Engineer: The target is an N-acetyltransferase domain-containing protein from Streptomyces: MTAMQTRHARPDDAAAVAGVHVRSWQVAFSGLVPQHYLDAMTPSREEPAWKTRIAAARWPALGVLVAETEAGIVGFAGFGPSEGIPAIAETGTLYAEPEVWGTGIGKQLMLATMATLERADYTQASNC

The starting nanobody, numbered sequentially, is: EVQLVESGGGLVQAGGSLRLSCVASGINIFLAEHAWYRQPPGNERDWVATIIVTLTKYADSVKGRFTVSRDNAKNTLYLQMNSLEPEDTATYYCWDKMFYIWGQGTLVTVSS

A model of the two together, with the target as the first chain:
């Protein structure tokens, strides 16, 4: 994988993040659930929730990282404190555009997430 | 606005059953991994169950007694709790991992 950078998501990234979210789910769950349900998903419906999630970041403890190439945002990873133990970090979501699956972008996002969490004041981190 | 609202808690006798609901608004409940957590009085939150699409996983303490499910048409997550025991007494929360959002909780009290 080349020509990819990770960075902090900004609220203006919400549309792109929602797109990655929806498209990755439509491909990943094709054939596993009723198709009309996947077909009804739209990035614009999810964009407001993503804007709120991204704006609520508290770096480095809680946030969203994006993977960006010349073509734009192709992946993201969300993280924050564990739900039951605030001193424990959790990597919870990692998604990429289907066309970049298997290119190493997922690994790069995970490594950047772990590096970010190492700077946060958690006692340990877990991967869900 | 994105919200999760739990309901269905209450007082139940040991051995009884209860179904909790978590209604989502502002998001498509299908598009995320969801979980139920519980917080016993005076203790920290404990993971109970997780659902992503059709895949489910349960804490050992509730396996075979609790079932998580989803009604996509109602945008609602459920927790069916059977064979309840006093140690199941807790405030139960639903949680959306994608948007990092908690509900306000619903109290379940199991009496002996």

Analyst: All structures and binding effects here are predicted from modelled interfaces, not measured.

Engineer: What does F30M in the binder's CDR1 do?

Analyst: It leaves predicted stability about the same, so the parent stays. Phe30 lies against target Val33, Tyr37, Leu38 and Met41, while methionine reaches only Tyr37. The ring's broader coverage of this hydrophobic patch apparently adds little.

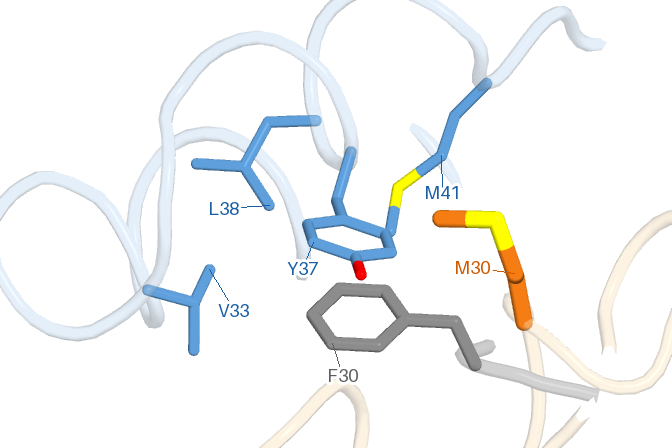
F30M near target Val33, Tyr37, Leu38 and Met41, with the old side chain gray, the new one orange and target residues blue. In every panel, a dashed line is a polar contact in that particular model; the text follows the consensus of the predictions, so the two can differ.

Engineer: And F99L/Y100N in CDR3?

Analyst: The pair is predicted to destabilize the complex and is dropped. In the parent, Phe99 meets target His21, Ala49 and Trp50, and Tyr100 meets Arg53, Leu62, Gly80 and Pro81. Removing both rings may cost packing, but the new pose is too uncertain to interpret.

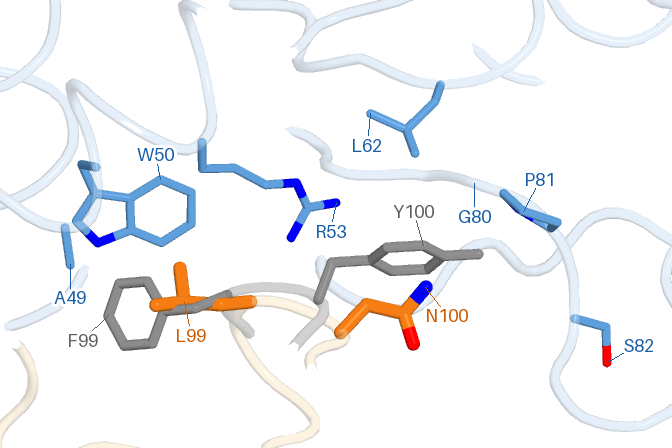
F99L/Y100N beside target Ala49, Trp50, Arg53 and Pro81.

Engineer: What about K97T, in the same loop?

Analyst: It is predicted to destabilize the complex, so lysine stays. Lys97 forms a salt bridge with target Glu90 and a hydrogen bond to the Gly92 backbone. Threonine makes no lasting contact, probably because it is short and uncharged.

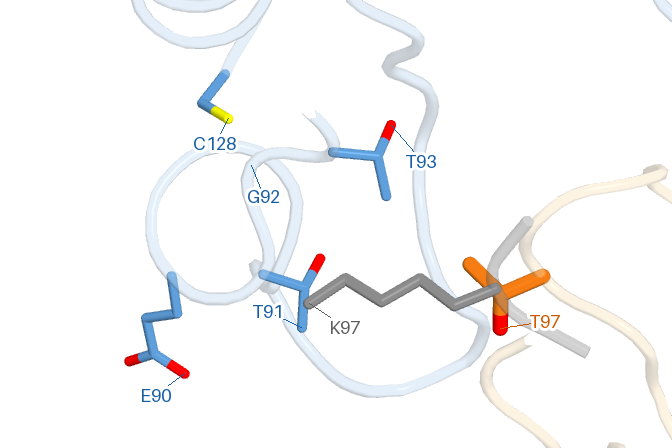
K97T with target Glu90, Gly92 and Cys128.

Engineer: How does Y100L fare?

Analyst: Predicted stability is essentially unchanged, and the parent is kept. Leucine still touches target Arg53 but gives up Leu62, Gly80 and Pro81, including a hydrogen bond to the Pro81 backbone. The contacts don't explain why that costs so little.

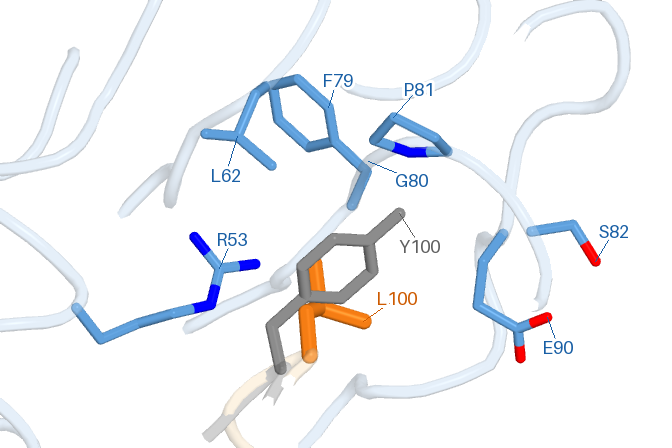
Y100L among target Arg53, Leu62, Gly80 and Pro81.

Engineer: And Y100Q?

Analyst: Glutamine is predicted to destabilize the complex, so Tyr100 remains. It only grazes tyrosine's target partners and Phe79. Since leucine holds on to Arg53 and is tolerated, looser packing there may contribute.

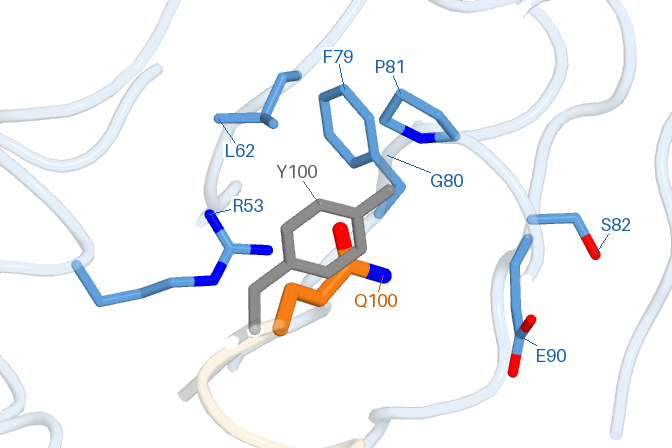
Y100Q near target Arg53, Phe79 and Pro81.

Engineer: What happens with I52T in CDR2?

Analyst: The complex is predicted to be about as stable as before, and the parent stands. Ile52 rests against target Trp25, whereas the smaller, polar threonine has no consistent partner. Binder Phe30 picks up Trp25 while leaving Met41, which may compensate.

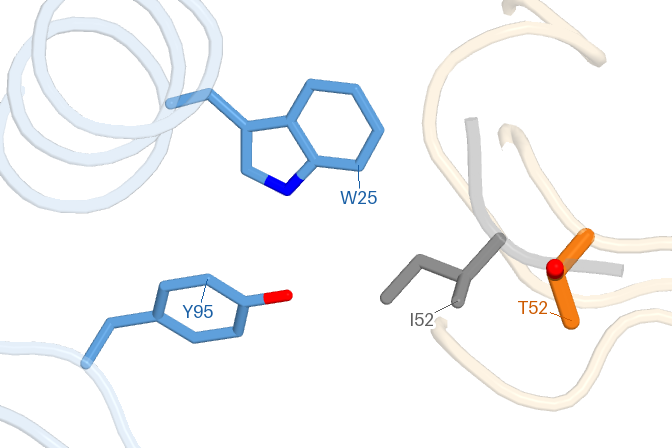
I52T with target Trp25 and Tyr95.

Engineer: What does Y100R do?

Analyst: It is predicted to stabilize the complex, and this design becomes the parent. Arginine loses target Leu62 but keeps Arg53, Gly80 and the hydrogen bond to the Pro81 backbone. Elsewhere, the backbone of binder Asn28 gains a hydrogen bond to target Glu46. That may help, but the contacts don't fully explain the gain, especially with a positive charge now close to Arg53.

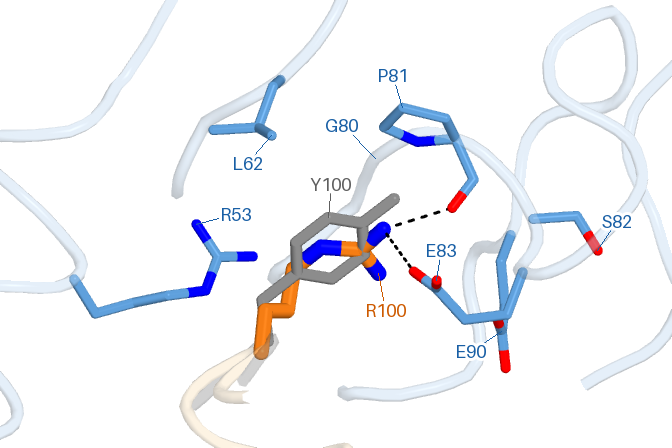
Y100R beside target Arg53, Gly80, Pro81 and Glu90.

Engineer: How about F30L/M98L, spanning CDR1 and CDR3?

Analyst: Together they are predicted to destabilize the complex and are not kept. Leu30 holds target Val33 and Met41 but loses Trp25. Leu98 retains His21, Trp50 and Thr93, loses Tyr95 and bonds through its backbone to Arg53. Among the binder's other backbone hydrogen bonds, Leu31 gains one to Trp25 and Asn28 loses its bond to Glu46. Neither mutation can be blamed alone.

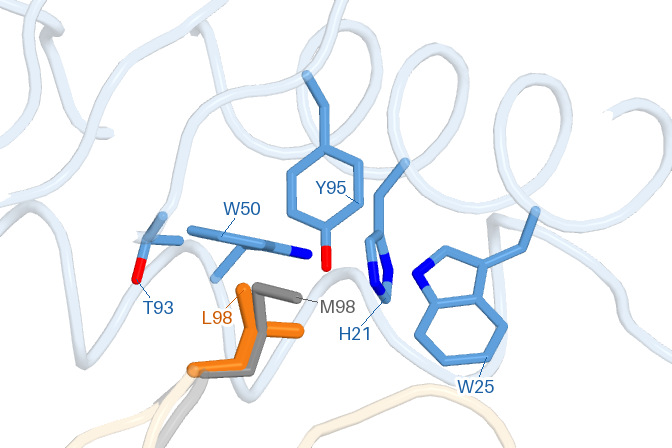
M98L with target His21, Trp50, Thr93 and Tyr95.

Engineer: And R100K?

Analyst: Lysine is predicted to destabilize the complex greatly, so arginine stays. It touches only target Arg53, losing Gly80 and the Pro81 hydrogen bond. Positive charge alone seems insufficient. Leucine lacks those same contacts, so lysine's problem may be bringing a charge toward Arg53 without arginine's compensating interactions.

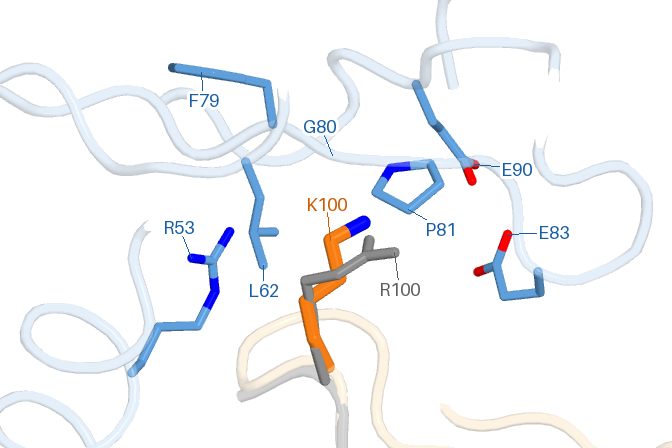
R100K near target Arg53, Gly80 and Pro81.

Engineer: What comes of L31Q/V53L/F99M, one in each CDR?

Analyst: This design is predicted to destabilize the complex and is set aside. Gln31 keeps the backbone hydrogen bond to target His21 but loses leucine's packing against His21 and Trp25. Leu53 adds target Val33, and Met99 adds Arg53, while binder Lys97 loses packing against Glu90. With such mixed changes, the cause is unclear.

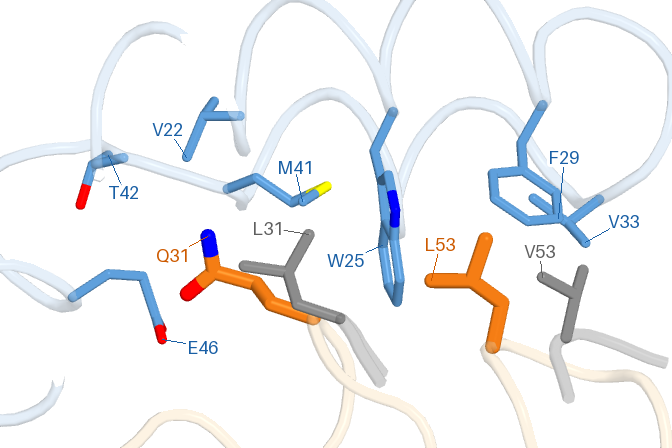
L31Q/V53L among target Trp25, Phe29, Val33, Met41 and Glu46.

Engineer: And N28Y/V53I/R100Y, also across all three loops?

Analyst: The prediction is that they destabilize the complex, so the parent holds. Tyr28 adds hydrogen bonds to the target backbone at Ala40 and Thr42, and Tyr100 bonds to it at Gly80 and Pro81. However, Ile53 loses target Trp25, and binder Leu31 loses its His21 bond and its contacts with Met41 and Glu46. Undoing the earlier Y100R gain plausibly contributes.

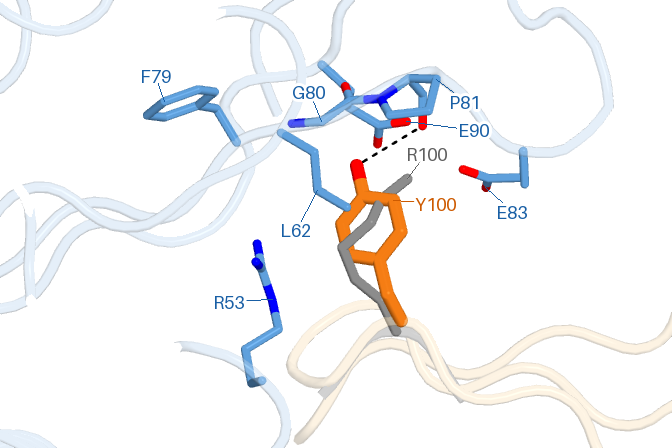
R100Y beside target Arg53, Leu62, Gly80 and Pro81.

Engineer: What about L31Q/A32S/V53L, in CDR1 and CDR2?

Analyst: This combination is predicted to stabilize the complex and becomes the parent. Gln31 leaves target His21 and Trp25 and hydrogen-bonds to Glu46 and the Thr42 backbone, which leucine's side chain cannot do. Leu53, longer than valine, extends from Trp25 and Phe29 to hydrophobic Val33 and Leu38. Ser32, like alanine, only brushes Trp25. L31Q/V53L also appears in the discarded F99M design, so the accompanying mutations seem to matter.

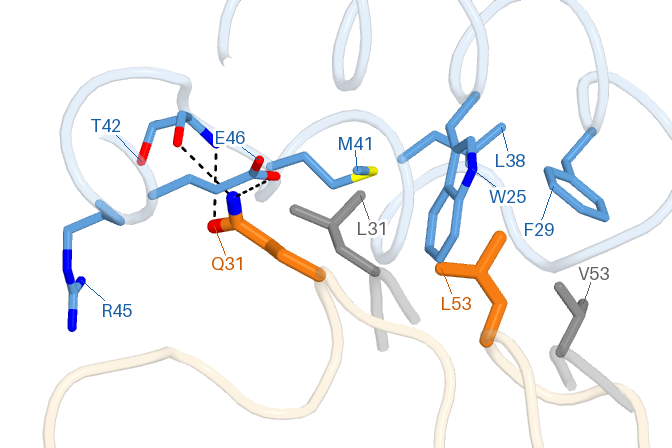
L31Q/V53L with target Trp25, Phe29, Leu38, Thr42 and Glu46.

Engineer: How does L55A/R100L, in CDR2 and CDR3, compare?

Analyst: It is predicted to destabilize the complex and is dropped. Leu55 covers target Phe29 and Val33, which alanine seems too short to reach. Leu100 keeps only Arg53, giving up the Pro81 hydrogen bond and a salt bridge that Arg100 makes with Glu90 in this parent. Either mutation could be responsible.

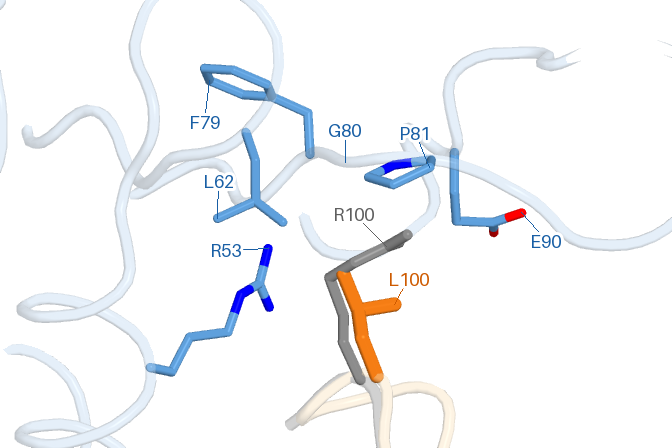
R100L near target Arg53, Pro81 and Glu90.

Engineer: And F30L alone?

Analyst: Its predicted effect is roughly neutral, so the parent is unchanged. Leucine trades target Ala40 and Met41 for Tyr37. As with methionine, a nonaromatic hydrophobic residue appears adequate here.

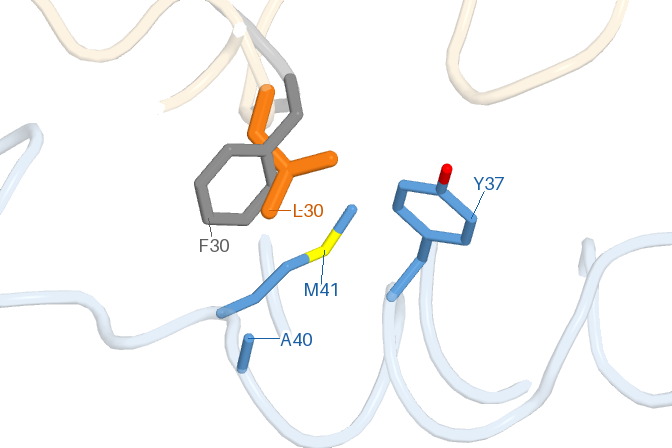
F30L beside target Tyr37, Ala40 and Met41.

Engineer: What does I52T/L55F do in CDR2?

Analyst: It is predicted to destabilize the complex severely and is discarded. Ile52 contacts target Trp25 and Phe29, and Leu55 contacts Phe29 and Val33, but neither replacement settles against the target. Binder Leu53 also loses Leu38, and Gln31 its Thr42 bond. I52T is neutral in the starting design, which hints that phenylalanine fits poorly, though Ile52 may matter more now.

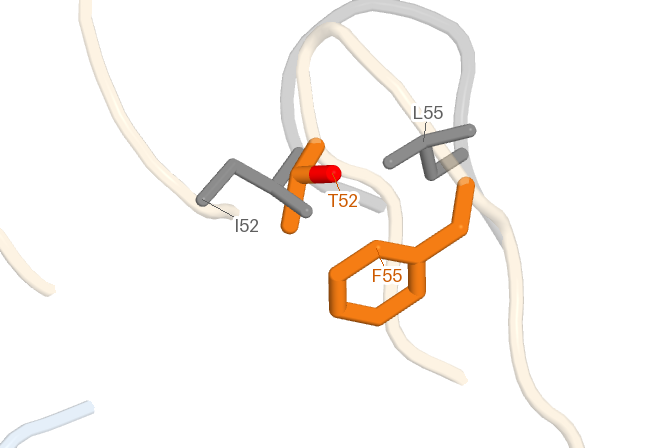
I52T/L55F with the old binder laid onto the new pose and no target residue close enough to draw.

Engineer: And F30L/M98L on the current parent?

Analyst: Here the pair is predicted to stabilize the complex and is kept. Leu30 exchanges target Ala40 and Met41 for Tyr37. Leu98 keeps His21 and Trp50 while losing Trp25 and Tyr95. Since F30L alone is neutral in this parent, M98L probably supplies the gain, alone or together with Leu30, though the contacts don't show why. The same pair is unfavorable before L31Q/A32S/V53L, so its effect depends on the surrounding sequence.

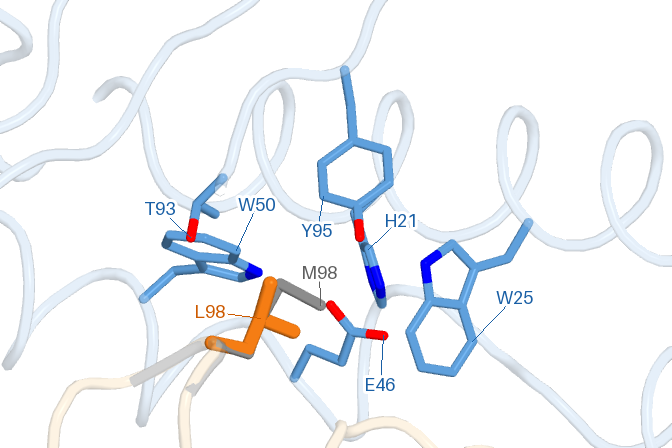
M98L among target His21, Trp25, Trp50 and Tyr95.

Engineer: Which design is best overall?

Analyst: The one carrying F30L/L31Q/A32S/V53L/M98L/Y100R, predicted to form a far more stable complex than the start, with a confidently modelled interface: EVQLVESGGGLVQAGGSLRLSCVASGINILQSEHAWYRQPPGNERDWVATIILTLTKYADSVKGRFTVSRDNAKNTLYLQMNSLEPEDTATYYCWDKLFRIWGQGTLVTVSS

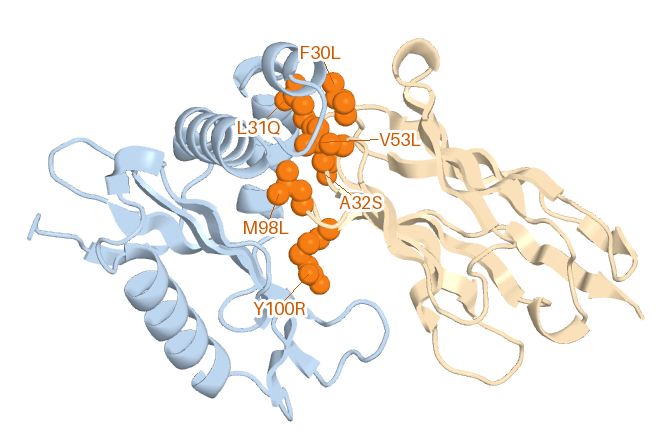
The whole final complex, with the target pale blue, the binder pale orange and side chains that differ from the start as orange spheres.

Engineer: What does this target want from a binder?

Analyst: The predictions favor aliphatic side chains in CDR2, with Ile52, Leu53 and Leu55 covering target Trp25, Phe29, Val33 and Leu38. In CDR1, they favor Gln31, alongside Ser32, hydrogen-bonding to target Thr42 and Glu46, while position 30 tolerates several hydrophobic residues.

In CDR3, they favor Lys97 paired with target Glu90, hydrophobic Leu98 and Phe99 against Trp50, and Arg100 reaching the Pro81 backbone. Binder Tyr37, Trp95 and Trp102 surround target Glu83, though no mutation tests them.

The predictions disfavor threonine at binder position 97, lysine or glutamine at 100, and combinations that replace Phe99 or pull CDR2 off its hydrophobic patch. Leu98 is favored only in the company of the CDR1 and CDR2 mutations.